User: The target is the Arm DNA-binding domain-containing protein from Bacteroides ovatus.

Target sequence: MRQTFSLLFFLKKRQNHMEGLHPIMVRITINGESTEVSTGQKSLIANWNIRLHQCVGSSAKQTNLFLKSIRFRLNQIYYQQTLYGQMTTSKKVRDTFTGADKKCIIYYRYLNCIMRV

Starting nanobody, numbered sequentially: QVQLVESGGGSVQAGGSLRLSCAASGSTSDDYLMAWFRQAPGKGREGVAVIGSAPYVRDAVKGRFTISQDNAKNTLYLQMNSLKPEDTAMYYCAAIRVAYSGASGGGASGFDYWGQGTQVTVSS

The two are predicted to dock like this:
């Protein structure tokens, strides 16, 4: 059986638009079923390229490197969970990601960690 | 395109050790996930270990096998200790590019690039 897996980074628009910063989210879709999780990063709408799914502008490089690391980690989790050809779900991938991020955030917040959940 | 070449296979008695190597060449970058698969006679290819930012091995070989990577030499390794006759298989190095979404499949069907394989034979 061929399982599908895709990731999409997007801005979660807020009803209050005055400050302009919007959370960057990642949508994890496996076999048509999706879940969304925060990247811990934010962007102005004007600095977000919908087609490229990344930031643009003067400070985009650091944010985009962080998003790339999240993409890589989510792919690694997916392939770990399907290593024997078994199925997984967007919720299982998310739970592993947030569990590892929770442990990282707790340790790195005490030790100046920059990752967010 | 990336090209993968395995080496380090051979015959060993149970309890022995082997270290497999996979040389990667071509358009290599940090956008690839690397993995080891194995195929015993009459069976499908099964995943053994995958490495990205961190290593992972399947439960059946945890504590015996270690996956690692030397980015300076573009080489993937599989250290196999305490080998058992059930580890006898053709071992394959595999890779997939993960720059954007679009990955599909699980296990072996999710990987696009493959080496030729190296035989590991463990006698009792």

Advisor: The structures here are computed, so every effect on binding is a prediction rather than a measurement.

User: The first step is S101D/G110D, in the nanobody's CDR3. What happens?

Advisor: S101 rests against target S6, while G110 grazes target Y79. The pair ranks worse than the start. D110 gains packing and a hydrogen bond with Y79, but D101 only skims target F5, S6, L7 and H53. Partly burying new charges may cost more than the bond returns, though neither mutation is isolated.

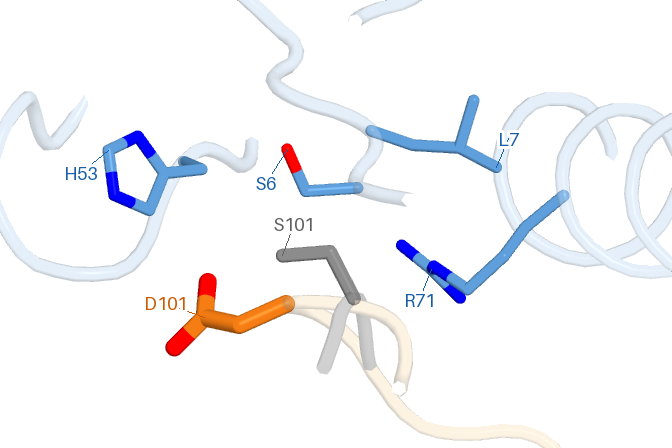
S101D near target S6, L7, H53 and R71, with the old side chain gray, the new one orange and target residues blue. Only one of the repeated predictions is pictured each time, with dashes for its possible hydrogen bonds; the text follows the consensus of the predictions, so the two can differ.

User: What about D30L in CDR1?

Advisor: D30 lightly touches target K68 and F72. Predicted affinity is about the same, so the starting design stays. Leucine only brushes F72, probably burying too little surface to matter.

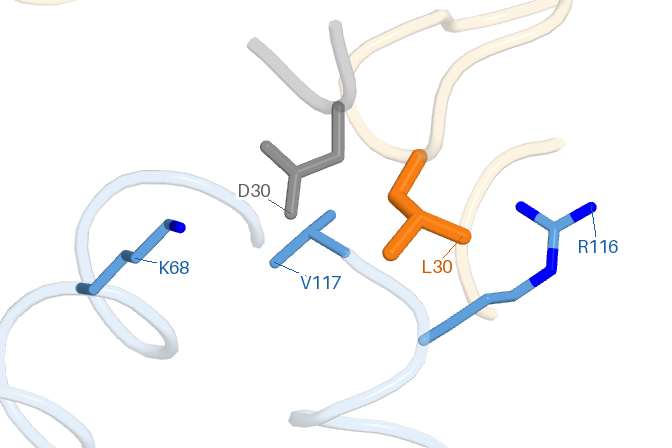
D30L with target K68, R116 and V117.

User: And S109T in CDR3?

Advisor: S109 makes a glancing contact with target R2. The variant is expected to be a weaker binder. It has no reliable modelled placement, so contacts cannot explain the cost of the added methyl group.

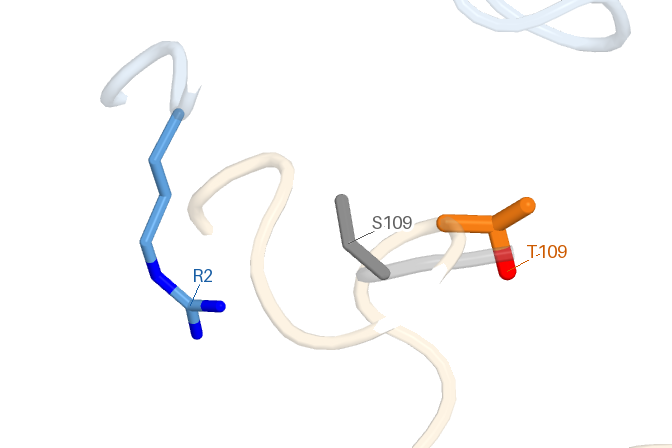
S109T overlaid on the earlier design's pose, near target R2.

User: How does L33F/A103R fare?

Advisor: L33, in CDR1, nestles among F72, N75, Q76 and Y79 on a target helix; A103, in CDR3, has no consistent partner. This design ranks worse. Its binding position is uncertain. Phenylalanine might crowd the helix, but the arginine could also be responsible.

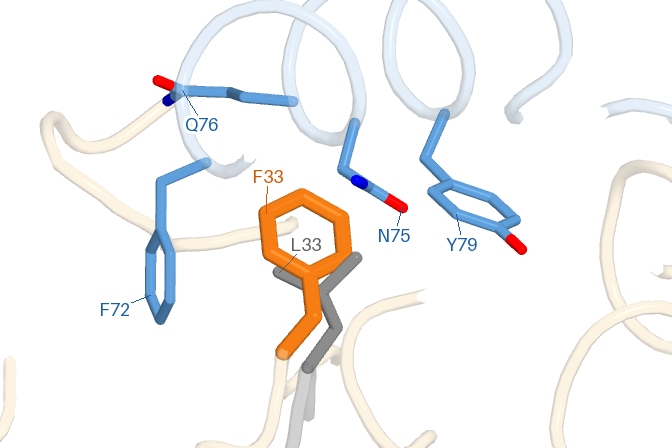
L33F with target F72, N75, Q76 and Y79.

User: What does V98F do in CDR3?

Advisor: V98 sits against target F72 and N75. The modelled interaction gets weaker. No dependable pose emerges, so it is only an inference that the ring is too large for the space valine fills.

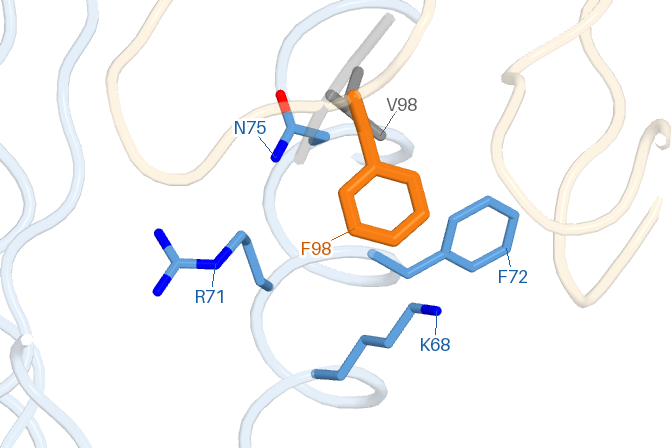
V98F with target K68, R71, F72 and N75.

User: And I96V, in the same loop?

Advisor: I96 leans on target Y79. Predicted affinity is higher, and this becomes the current lead. Valine keeps the Y79 contact, and binder A103 now packs against target F5. Removing one carbon may let the loop settle more comfortably.

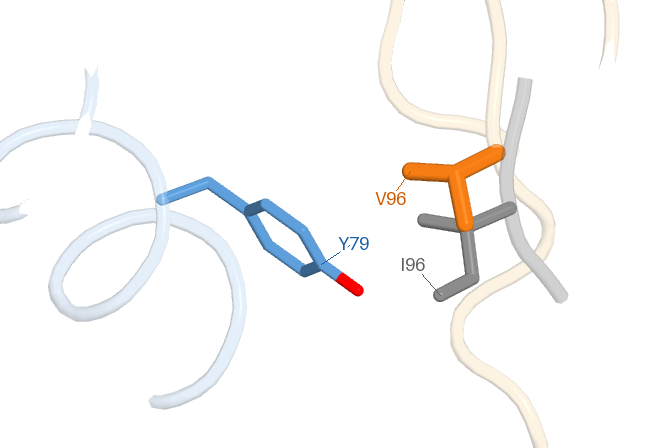
I96V beside target Y79.

User: What if that position changes again, with V96L?

Advisor: V96 lies against target Y79. Leucine ranks worse, so valine stays. L96 still meets Y79 and binder V98 reaches target R71, but binder S104 loses a hydrogen bond to target R2. All three side chains tried here touch Y79, which suggests that their shape matters through its effect on the rest of the loop.

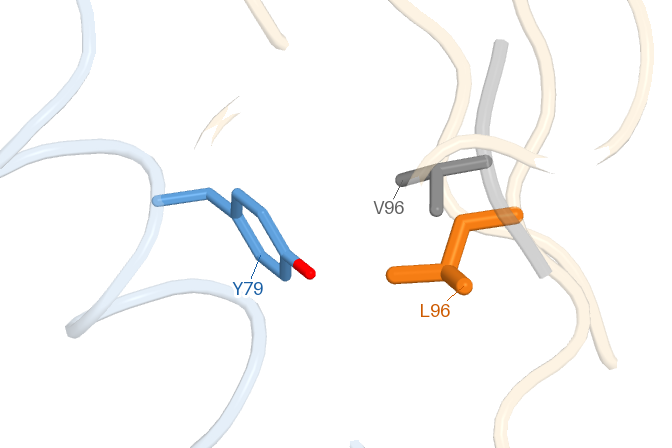
V96L beside target Y79.

User: What comes of G102R/G106P in CDR3?

Advisor: Both glycines make only faint contacts, G102 with target F5 and S6, and G106 with target Y78, T82 and G85. The modelled interaction gets stronger, and both mutations join I96V in the current lead.

R102 forms a backbone-to-backbone hydrogen bond with target F5, and P106 fits against target T82, G85, Q86 and M87. Binder Y100 pairs with the target's L7 backbone, binder A99 bonds through its backbone to target N75, and binder V98 meets target R71. Binder G47 loses its backbone bond to target L83, and binder A103 its bond and packing with F5. Replacing flexible glycines may steady the loop along the target strand while proline adds packing surface, but neither mutation can be credited alone.

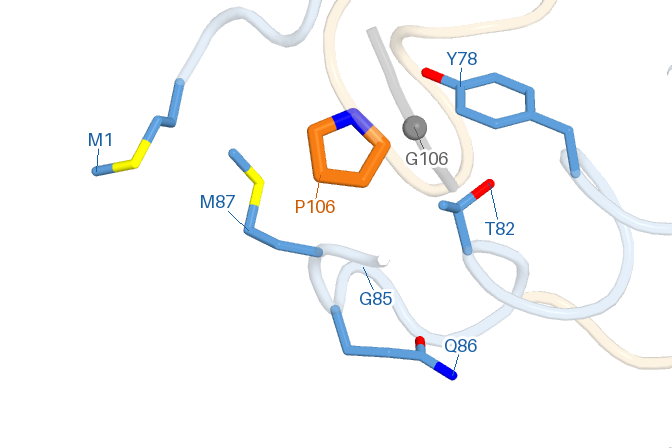
G106P with target Y78, T82, G85, Q86 and M87.

User: How about Y100G, in that loop?

Advisor: Besides its backbone bond to target L7, Y100 packs against target F9, H53 and R71. Predicted affinity is lower than for the current lead. Glycine merely grazes R71. Backbone bonds shift elsewhere, appearing at target L83, F5 and Y79 and disappearing at Y84 and N75. The ring probably supplies both buried surface and support for the loop.

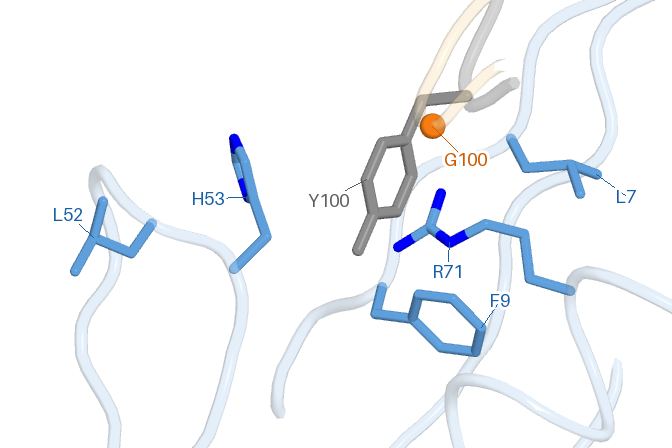
Y100G with target L7, F9, H53 and R71.

User: And its neighbour, S101R?

Advisor: S101 contacts target S6. The ranking hardly moves, and the current lead is kept. Arginine makes the same contact, apparently gaining nothing from its length or charge.

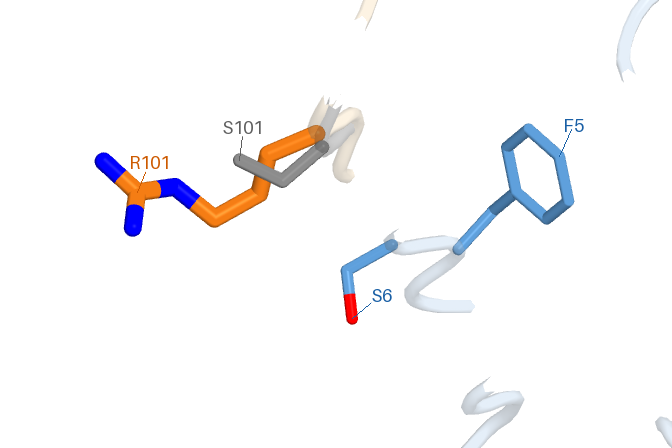
S101R near target F5 and S6.

User: What happens with A103T, further along CDR3?

Advisor: A103 has a backbone hydrogen bond to target R2. This variant is expected to be a stronger binder and becomes the current lead. Threonine keeps the bond and adds packing against target R2 and T4. Its beta-branched side chain favors an extended backbone, which plausibly suits lying beside a strand.

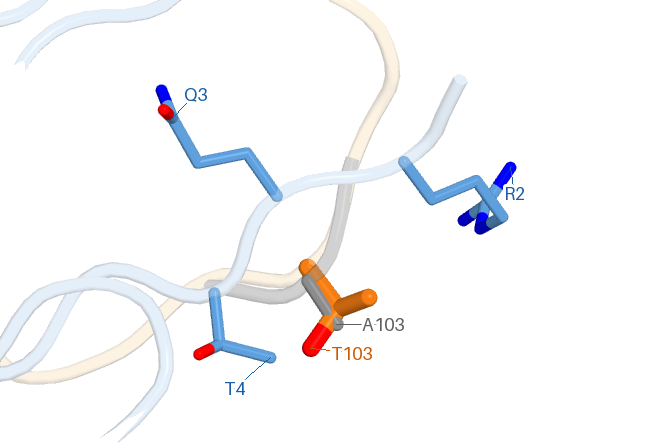
A103T with target R2, Q3 and T4.

User: What about D30S/S53N, spanning CDR1 and CDR2?

Advisor: D30 has no stable contact in the current lead. S53 touches target F72 and hydrogen-bonds to target Q76 through both backbone and side chain. Predicted affinity is essentially unchanged, so neither mutation is kept. S30 brushes F72; N53 retains the packing and backbone bond but loses the side-chain bond. Binder G47 regains its bond to target L83, perhaps compensating.

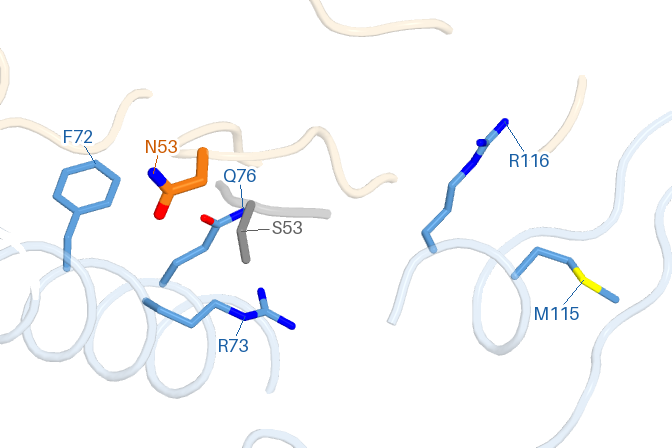
S53N with target F72, R73 and Q76.

User: How does Y56R in CDR2 compare?

Advisor: Y56 lies against target Q80 and L83 and hydrogen-bonds to target Y84. The variant ranks about level with the current lead, which stays. Arginine finds no lasting partner, and CDR2 rearranges: binder S53 and A54 lose backbone bonds to target Q76, and S53 moves from target F72 to Q80. Meanwhile, binder I51 bonds to Q76 and binder V50 meets L83, which may offset the losses.

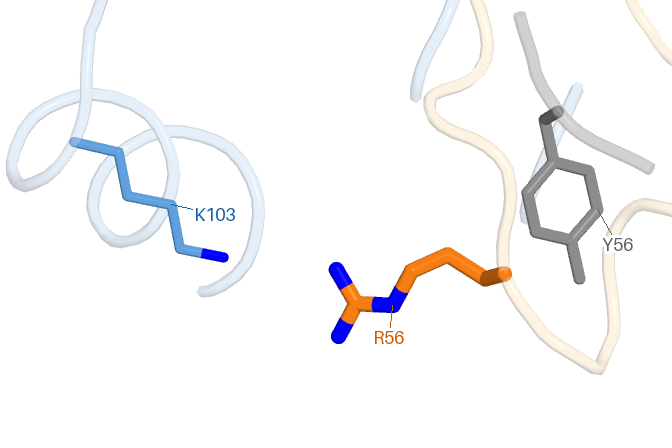
Y56R near target K103, with the old binder overlaid on the new pose.

User: And S53N/Y56R together?

Advisor: In the current lead, S53 holds target F72 and Q76, and Y56 holds target Q80, L83 and Y84. The modelled interaction gets far weaker. N53 only skims F72 and R56 only skims Q80, although binder R102 gains a hydrogen bond to target Y79. Each mutation is tolerated without the other, so CDR2 can probably adjust to one disturbed anchor but not both.

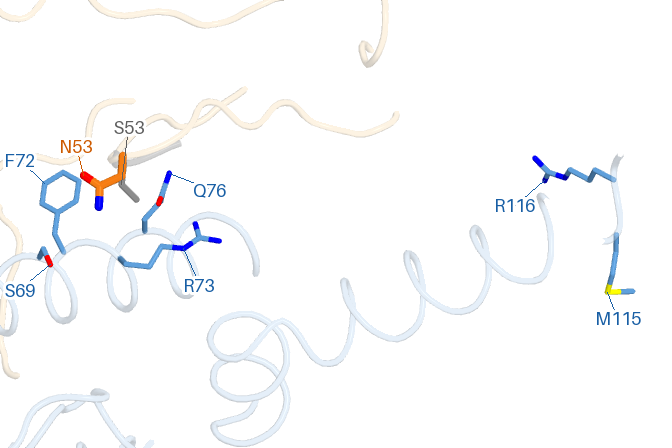
S53N with target S69, F72, R73 and Q76.

User: What does S53A/S101R do?

Advisor: S53 engages target F72 and Q76, and S101 rests on target S6. Predicted affinity stays similar, and the current lead stands. A53 keeps the F72 packing and backbone bond to Q76, and R101 keeps S6. Binder D31 gains packing and a hydrogen bond with target Y110, and binder M34 meets target M115. The serine hydroxyl seems dispensable, unless those gains mask its loss.

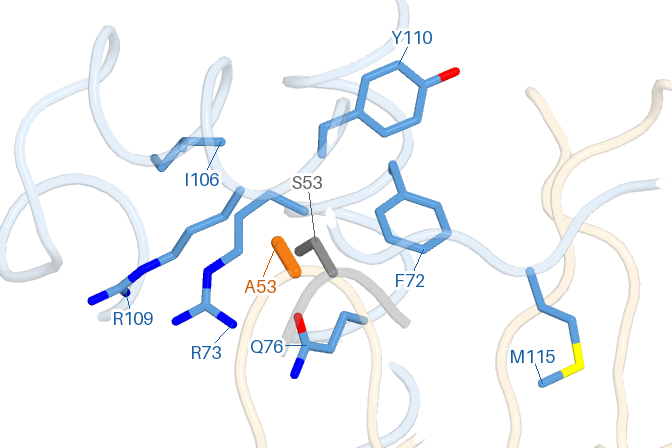
S53A with target F72, Q76, Y110 and M115.

User: And D30S by itself?

Advisor: D30 lacks a steady partner on the target. The variant ranks about the same and is not carried forward. Serine lightly touches target F72, while binder S101 loses its packing on target S6. As with leucine, position 30 appears too peripheral to matter much.

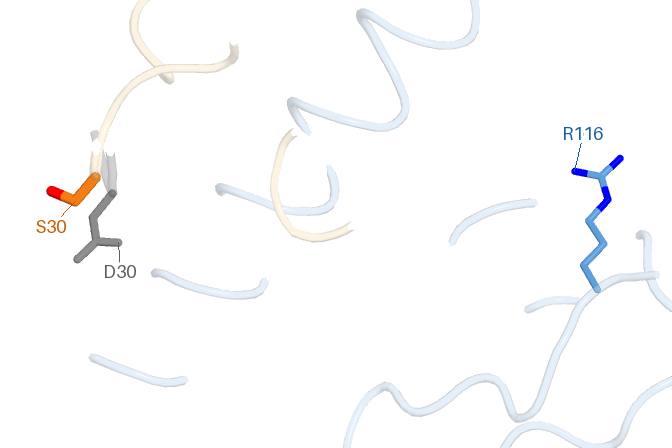
D30S near target R116.

User: Which design is best overall?

Advisor: The current lead, I96V/G102R/A103T/G106P, ranks far better than the start, and its interface is modelled with confidence.

Its sequence: QVQLVESGGGSVQAGGSLRLSCAASGSTSDDYLMAWFRQAPGKGREGVAVIGSAPYVRDAVKGRFTISQDNAKNTLYLQMNSLKPEDTAMYYCAAVRVAYSRTSGPGASGFDYWGQGTQVTVSS

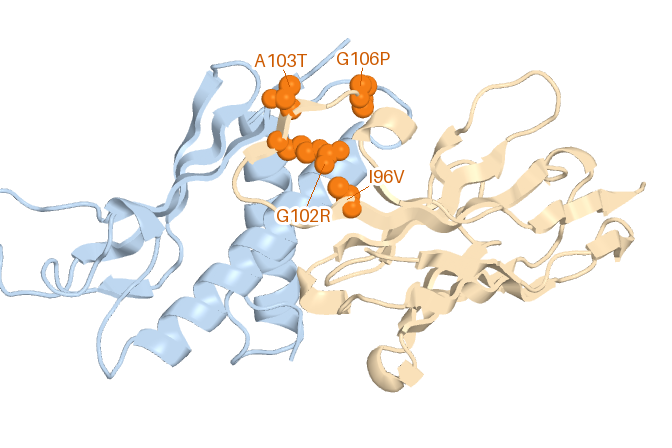
The final complex, with the target pale blue, the binder pale orange and side chains that differ from the start as orange spheres.

User: What does this target want from a binder?

Advisor: The predictions favor compact hydrophobic side chains against the target helix from R71 to Y79: binder L33, V96 and V98, with F111 also meeting Y79. Nearby, binder D31 forms a salt bridge with target K68, though no step tests it.

They also favor a CDR3 that runs along target R2 to L7 through backbone hydrogen bonds, with an aromatic residue at binder position 100 and threonine at 103. Binder R102 and P106 are favored as a pair, the proline covering the target's G85 to M87 loop. In CDR2, a small residue at 53 and tyrosine at 56 span target F72, Q76, Q80, L83 and Y84.

The predictions argue against leucine at binder position 96, phenylalanine at 98, glycine at 100, threonine at 109, the pairs S101D/G110D and L33F/A103R, and especially S53N/Y56R. The changes tried at position 30, and arginine at 101, offer no clear predicted gain.